A phenylalanine on a loop of the target, the electron transfer protein DM13 from Pseudomonadota, sits in a cradle of nanobody side chains.

Target sequence: MLEEKAQSALFTAELTRGLKGSDFLHWGEGTISVSTTEIVHEGKLAPGPDYMVYLTNEFVEDEAEFEVIKDQARLIGPVKTFGGFLLSVPEGVDVNAHTTVVVWCESFGEFITAAKYR

Starting nanobody: QVQLQESGGGLVQAGGSLRLSCTTSGFTSGIYMVSWFRQAPGEEREFVGAILVENGVTDYADSVKGRFTISRDNAKNTFYLQMNSLKTEDTAVYYCAALVLVNEDTDEYENYWGQGTQVTVSS

A model of the two together, with the target as the first chain:
């Protein structure tokens, strides 16, 4: 299912653990696949509560960078699975208008990971 | 039945210290992470710190870094929040929470909360 959905993507990007904001508690790895209707993750995320996925117009690598632009970020949806996820792109969101997928922990107020897909 | 119970709250003078306990019971799966949060009246809940159970790695909010320490006992069923150099702005209800893997096939986790313990720091 995830693999099949990922193969129909418009864009792909890699989550890596080497971001400025990555540490033992905050990381992601694997492939993000973006289509007009879905965002698919194949890989792993550091487990944590209350994760939300956003699209942004600029690549960000840590908490401070995301907080500057969070008011302009477009919310996609929540994530509760950390061995891969599938989220629907909300109606009215244009993936071509953004460049970056960001995973954020609302409860901690902390950056988890990000990938630039275009 | 899964339970988290905080204890050790109370009244303390500014500059003083207090140790909170979070006792866990009823967990059949291992706890991945224990976190502490606090909430003052009329404010949103604020992250204080967390500990990864497997290896003891900790993380803290900037407002408490250097003053608060999270640790675990040898029996591994109680987690502590040691609070030093307390300030009046540390006054809040303190909660512990446990993040638990509940489905290995889907990597699904659940977060369980305690009931909270009041900490009051007087000037």
């Amino acid at each position: 299912m995830l693999e099949e959905k990922a193969q129909s993507a418009l864009f792909t990007a890699e989550l890596t653990r080497g971001l400025k904001g990555s540490d033992f508690l905050h990381w992601g790895e694997g492939t993000i696949s973006v289509s007009t209707t879905e965002i698919v993750h194949e890989g792993k995320l550091a487990p944590g509560p209350d994760y939300m996925v956003y699209l942004t117009n600029e690549f960000v690598e840590d908490e401070a960078e995301f907080e500057v632009i969070k008011d302009q970020a477009r919310l996609i949806g929540p994530v509760k699975t950390f061995g891969g996820f599938l989220l629907s792109v909300p109606e009215g969101v244009d993936v071509n208008a953004h460049t970056t997928v960001v995973v954020w922990c609302e409860s901690f107020g902390e950056f988890i990971t990000a990938a630039k897909y275009r | 039945q899964v339970q988290l119970q905080e204890s050790g709250g109370g009244l303390v003078q500014a500059g003083g210290s207090l140790r909170l306990s979070c006792t866990t019971s009823g967990f059949t799966s291992g706890i991945y992470m224990v976190s502490w949060f606090r909430q003052a009246p009329g404010e949103e809940r604020e992250f204080v710190g967390a500990i990864l159970v497997e290896n003891g790695v900790t993380d803290y909010a900037d407002s408490v870094k250097g003053r608060f320490t999270i640790s675990r006992d040898n029996a591994k069923n109680t987690f502590y929040l040691q609070m030093n150099s307390l300030k009046t702005e540390d006054t809040a209800v303190y909660y512990c929470a446990a993040l638990v893997l509940v489905n290995e096939d889907t990597d699904e986790y659940e977060n369980y909360w305690g009931q909270g313990t009041q900490v009051t720091v007087s000037s």

All structures and binding effects described here are computed, and none is measured. Numbering runs sequentially along each chain and follows no antibody scheme.

That phenylalanine is target Phe108, and around it lie binder Met33, Ser35, Phe37, Phe47 and Ala50. Elsewhere, the binder's CDR2 meets target Phe24 and Leu25, CDR1 and CDR3 meet target Pro47, and CDR3 also reaches target Phe82. All mutations are in the binder. The starting nanobody is the first parent, and a mutant takes over only by outranking the current one.

## Mutant 1

Thr106 to Gln, in CDR3, is predicted to be neutral, so the parent stays. Threonine only grazes target Thr81 and Phe82. The longer glutamine also brushes Gly83, but such glancing contact seems to count for little.

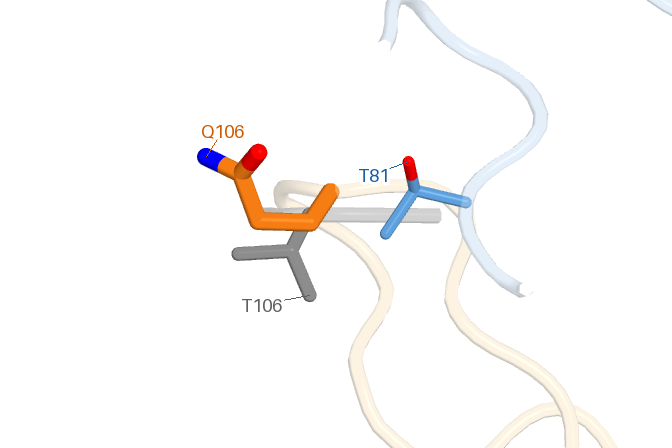
Thr106 to Gln beside target Thr81, with the old side chain gray, the new one orange and the target blue. Throughout, dashed lines are the polar contacts of just the one model drawn; some don't hold up in repeat predictions, and the text doesn't count them.

## Mutant 2

Changing CDR3 Asp107 to Ile leaves the ranking about the same and is not kept. The salt bridge to target Lys44 disappears, while the backbone hydrogen bond with Phe82 and the packing against Phe82 and Gly83 remain. The charge appears dispensable.

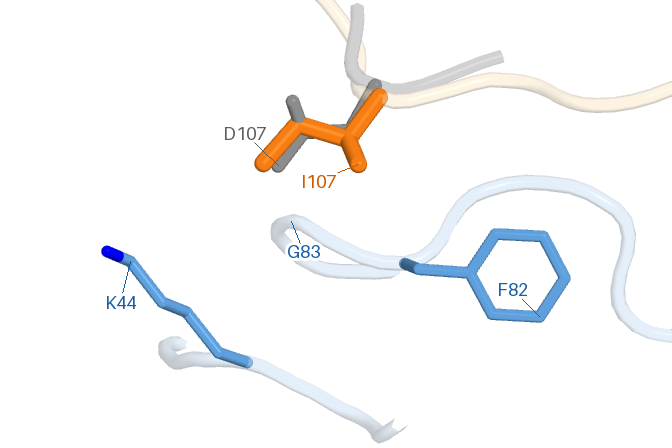
Asp107 to Ile, with target Lys44, Phe82 and Gly83.

## Mutant 3

Val102 to Ile with Asp107 to Met, both in CDR3, ranks level with the parent, which stays. Neither side chain at 102 keeps hold of the target. Met107 gives up the bridge to target Lys44 but retains the backbone hydrogen bond, which requires no particular side chain.

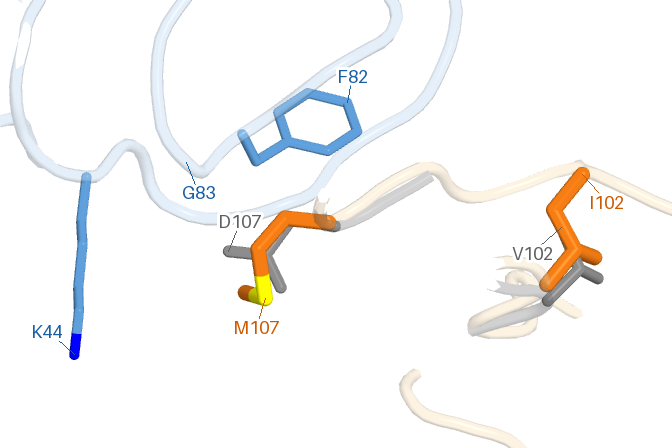
Asp107 to Met and Val102 to Ile, with target Lys44, Phe82 and Gly83.

## Mutant 4

With Tyr32 to Phe in CDR1 and Tyr109 to Phe in CDR3, the modelled interaction gets weaker. Both rings still lie against target Pro47, Phe109 still reaches target Phe82, and binder Asn111 gains contact with target Pro49. One or both hydroxyls may matter, but the contacts do not show why.

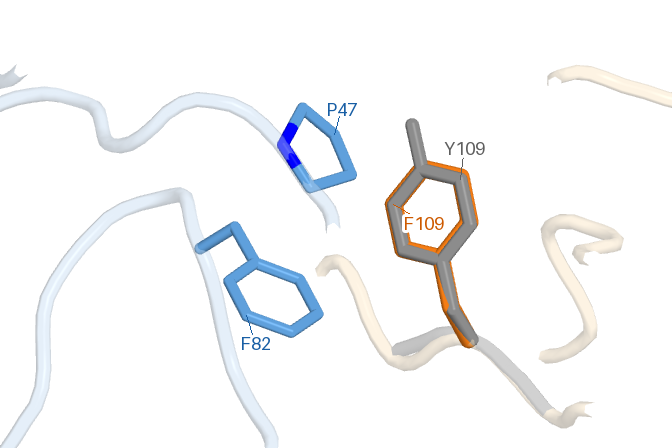
Tyr109 to Phe, with target Pro47 and Phe82.

## Mutant 5

Met33 to Pro in CDR1, together with Tyr109 to Asp, gives a far poorer predicted binder. No reliable complex emerges. Proline could distort CDR1 beside target Phe108, and aspartate puts a charge where a ring covered target Pro47 and Phe82. Either could be responsible.

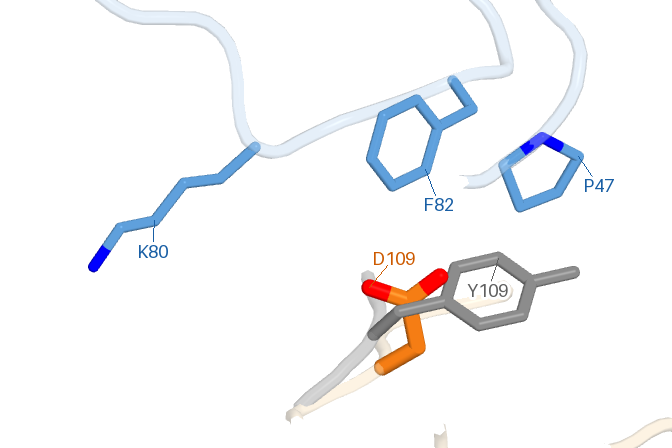
Tyr109 to Asp, laid onto the parent's pose, with target Pro47, Lys80 and Phe82.

## Mutant 6

Ala50 to Val, in CDR2, ranks better and becomes the parent. Both residues rest against target Phe108. Valine's extra methyl groups probably fill the space around that ring more completely, burying more nonpolar surface at an existing contact.

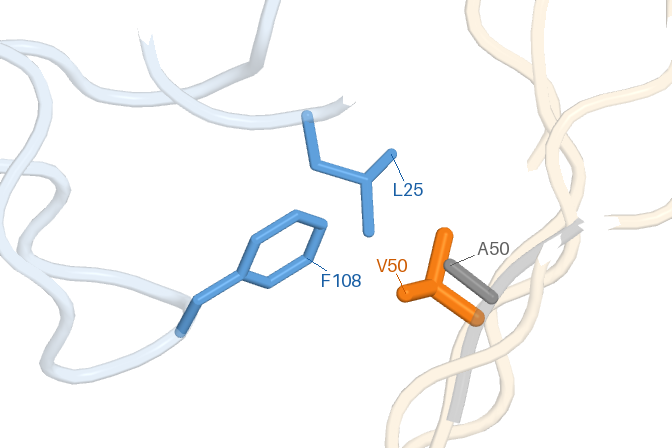
Ala50 to Val, with target Leu25 and Phe108.

## Mutant 7

Pairing Tyr32 to Leu with CDR3 Asn111 to Val is predicted to be strongly deleterious, and the mutant's placement is uncertain. In the parent, Tyr32 leans on target Pro47, while Asn111 only skims target Pro49. Aromatic faces pack well against proline, so the lost ring is a plausible cause, though it is not tested alone.

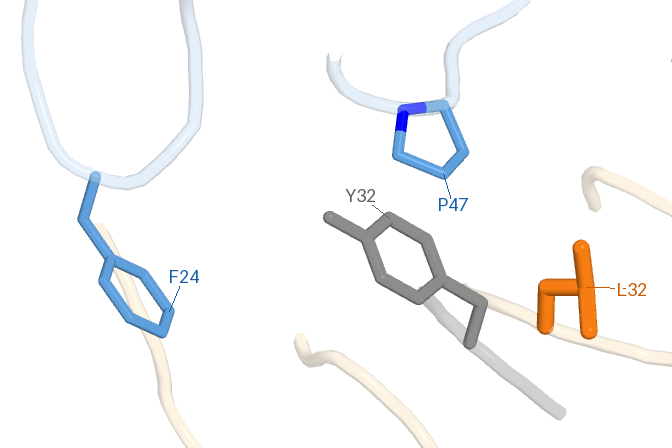
Tyr32 to Leu, with target Phe24 and Pro47.

## Mutant 8

Met33 to Ile plus CDR2 Asp59 to Gln ranks worse. Ile33 still touches target Phe108. Gln59 removes a negative charge near target Glu110, packs against Leu25 and hydrogen-bonds to His26. These changes look favorable and leave the decline unexplained, although branched isoleucine may fit less well than flexible methionine.

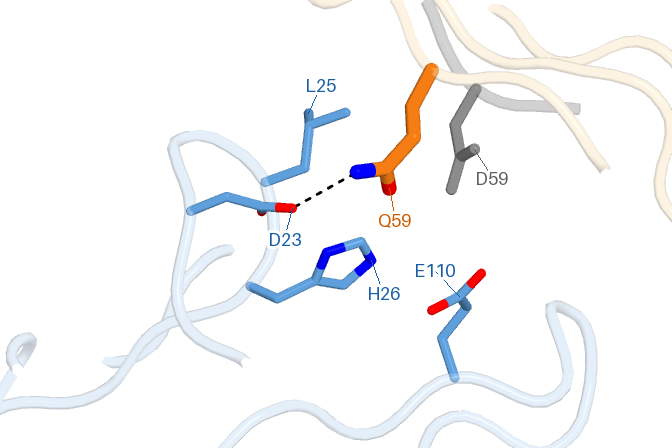
Asp59 to Gln, with target Asp23, Leu25, His26 and Glu110.

## Mutant 9

Returning Val50 to Ala while changing CDR3 Leu99 to Phe yields a better predicted binder, the new parent. Ala50 still meets target Phe108. Leu99 covers target Pro47 and Gly48, whereas Phe99 extends to Pro49 and Phe82 too. Binder Asp107 gains a hydrogen bond to the backbone of target Phe82 and stops packing against Gly83.

This mutant differs from the start only by Phe99, so the gain belongs to that ring, probably because it spans two target loops.

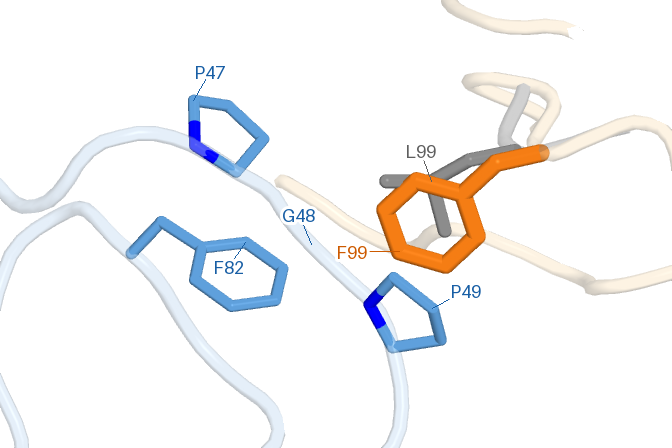
Leu99 to Phe, with target Pro47, Gly48, Pro49 and Phe82.

## Mutant 10

Phe99 to Val makes the nanobody far less likely to bind, by the model, and no dependable pose is found. Valine is presumably too short to bridge from target Pro47, Gly48 and Pro49 to Phe82. Both smaller side chains tried at this position trail phenylalanine.

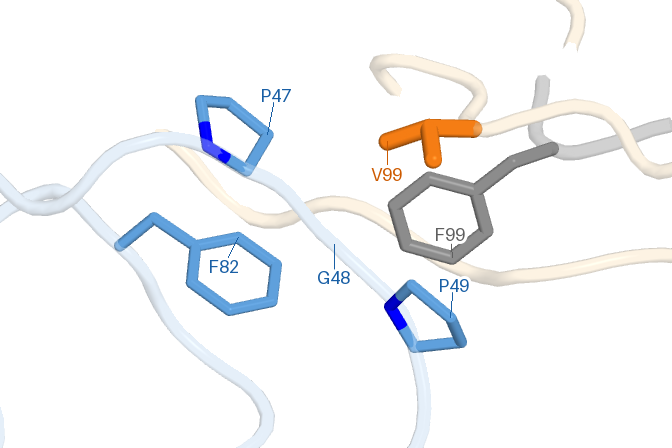
Phe99 to Val, with target Pro47, Gly48, Pro49 and Phe82.

## Mutant 11

Val57 to Gly in CDR2, combined with Tyr109 to Arg, ranks far worse. The complex cannot be placed with confidence. Glycine removes the side chain resting on target Phe24, while arginine brings a flexible, charged group to the nonpolar patch of target Pro47 and Phe82.

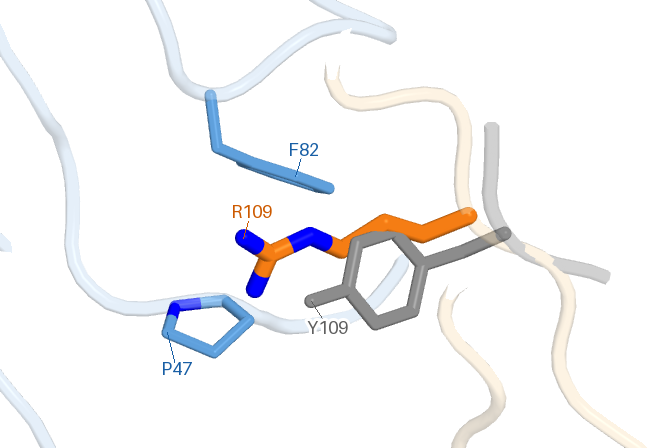
Tyr109 to Arg, with target Pro47 and Phe82.

## Mutant 12

On its own, Val57 to Gly is predicted to be deleterious. Glycine scarcely reaches target Phe24, suggesting that valine's hydrophobic contact is useful. The decline is smaller than in the preceding double mutant, which implies that Arg109 carries a cost of its own.

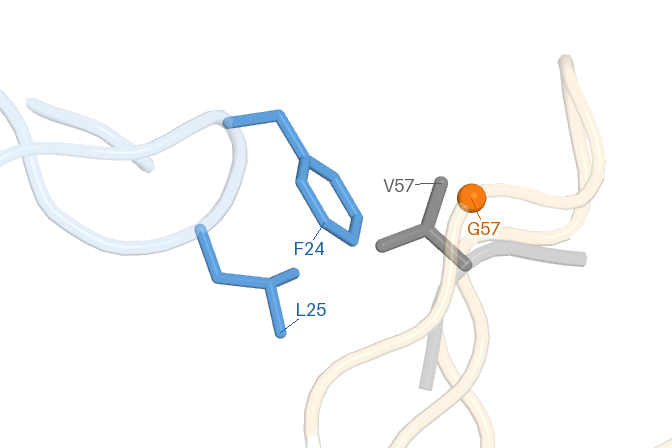
Val57 to Gly, with target Phe24 and Leu25.

## Mutant 13

With Tyr32 to Ile and Asp59 to Gly, the modelled interaction gets much weaker. No trustworthy arrangement of the two proteins remains. Isoleucine takes away the ring lying on target Pro47, and glycine removes a side chain that touches target Leu25 and sits near Glu110. Glycine may also loosen the CDR2 backbone. This pair does not reveal which mutation costs more.

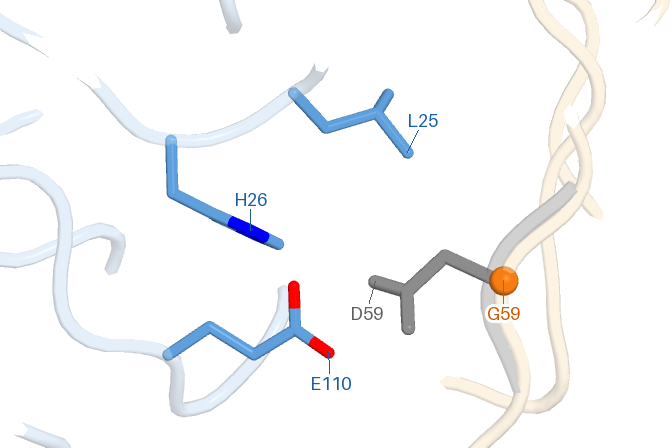
Asp59 to Gly, laid onto the parent's pose, with target Leu25, His26 and Glu110.

## Mutant 14

Asp59 to Ser, alone, ranks far worse. Locally the exchange looks harmless: serine keeps the contact with target Leu25, removes the like charge near Glu110 and adds a hydrogen bond to Asp23.

Farther away, however, the interface rearranges. Binder Met33 and Ser35 lose target Phe108, and binder Phe37 loses target Ser107. Meanwhile binder Phe47, Asn111 and Trp113 pick up contacts with target Glu110, Pro49 and Phe108, respectively. The disturbed cradle may account for the decline, though why aspartate would preserve it is unclear. Relieving an apparent charge repulsion does not guarantee a better design.

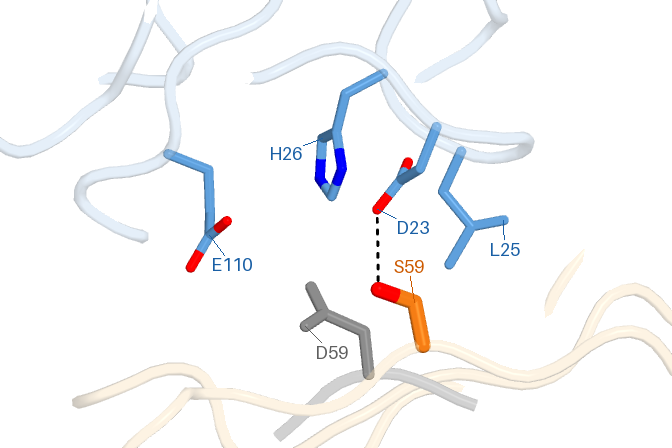
Asp59 to Ser, with target Asp23, Leu25, His26 and Glu110.

## Mutant 15

Ala50 to Val together with Tyr109 to Trp makes the nanobody more likely to bind, by the model, and this mutant becomes the parent. The partners are unchanged: Val50 meets target Phe108, and Trp109 lies against target Pro47 and Phe82. The broader indole ring may cover that nonpolar patch more fully. Valine already helps by itself in an earlier background, however, so tryptophan's own contribution is unknown.

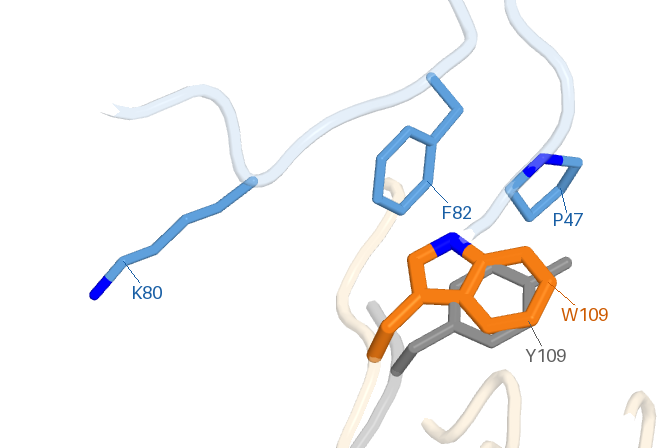
Tyr109 to Trp, with target Pro47, Lys80 and Phe82.

## Mutant 16

Two CDR1 mutations, Tyr32 to Asn and Ser35 to Gly, produce a much poorer predicted binder. Its position on the target is unresolved. Small, polar asparagine is an unlikely substitute for a ring against target Pro47, and glycine removes part of the wall around target Phe108. Either loss, or both, could explain the result.

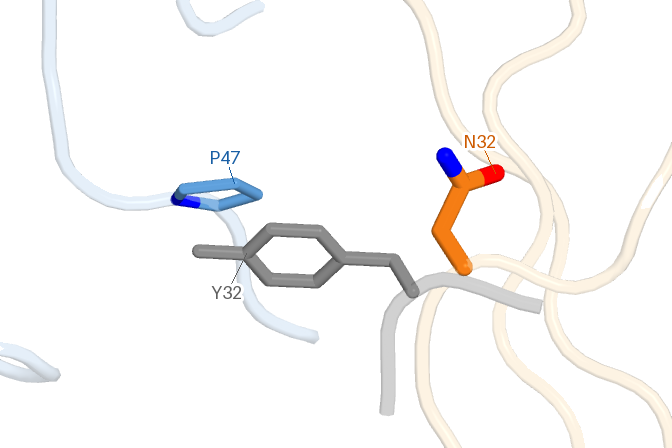
Tyr32 to Asn, with target Pro47.

## Mutant 17

Leu52 to Trp, in CDR2, is predicted to be deleterious. Leucine rests on target Leu25, whereas tryptophan touches both Leu25 and His26, and binder Met33 gains contact with target Pro49. The added contacts do not explain the decline. Perhaps the bulky ring fits only with some strain or a shift in the nanobody's seating.

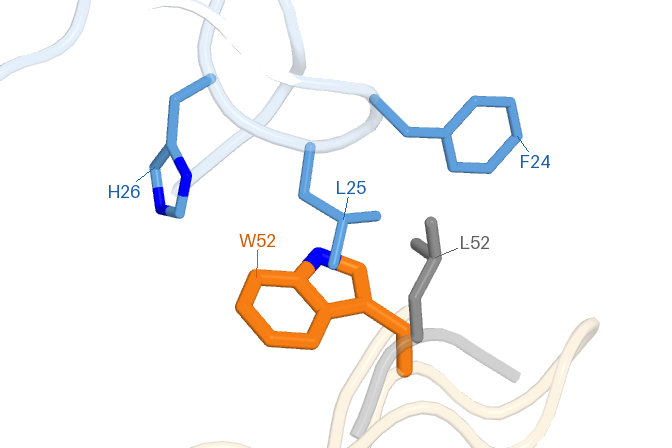
Leu52 to Trp, with target Phe24, Leu25 and His26.

## Mutant 18

Lengthening Asp107 to Glu is predicted to be neutral, and the parent is retained. Here aspartate lies against target Thr81 and hydrogen-bonds to the backbone of Phe82 and Gly83. Glutamate keeps the first two contacts and loses the bond to Gly83. As with isoleucine and methionine, the identity of this side chain seems to matter little.

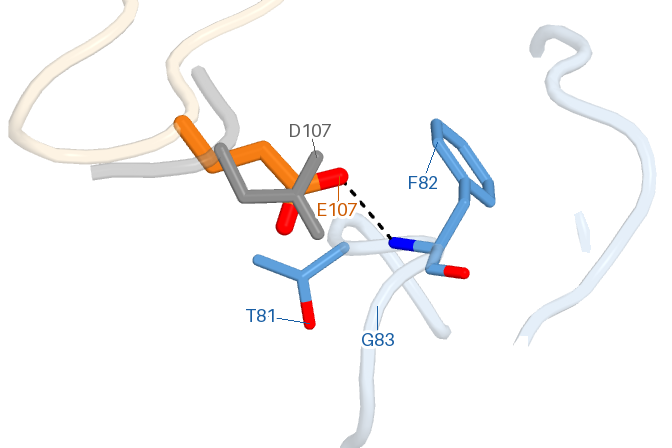
Asp107 to Glu, with target Thr81, Phe82 and Gly83.

## The final design

Mutant 15 is the best of the series. It carries Ala50 to Val, Leu99 to Phe and Tyr109 to Trp, ranks far better than the start, and has a confidently predicted interface.

Final nanobody: QVQLQESGGGLVQAGGSLRLSCTTSGFTSGIYMVSWFRQAPGEEREFVGVILVENGVTDYADSVKGRFTISRDNAKNTFYLQMNSLKTEDTAVYYCAAFVLVNEDTDEWENYWGQGTQVTVSS

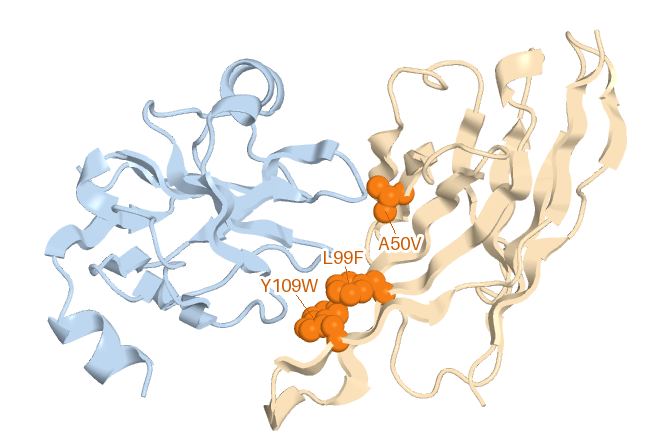
The whole final complex, with the target pale blue, the binder pale orange and the side chains that differ from the start as orange spheres.

## What this target wants

The predictions favor close nonpolar packing on the target's loops. Target Phe108 is enclosed by binder Met33, Ser35, Phe37, Phe47 and position 50, where valine outranks alanine. The patch formed by target Pro47, Gly48, Pro49 and Phe82 suits aromatic rings: phenylalanine at binder position 99, tryptophan or tyrosine at 109, and tyrosine at 32. The evidence is cleanest at 99. Every mutant lacking Tyr32 ranks lower, but each also carries a second mutation.

Against target Phe24 and Leu25, the model prefers medium aliphatic side chains, binder Leu52 and Val57. It also favors keeping binder Asp59 despite nearby target Glu110, since all three mutants that replace it fall behind. Binder positions 102, 106 and 107 tolerate the substitutions tried, and the salt bridge to target Lys44 brings no evident predicted advantage.

In the binder, the predictions argue against shrinking the side chain at 99, stripping it from 57, putting tryptophan at 52 or serine at 59, and probably against placing a charge at 109.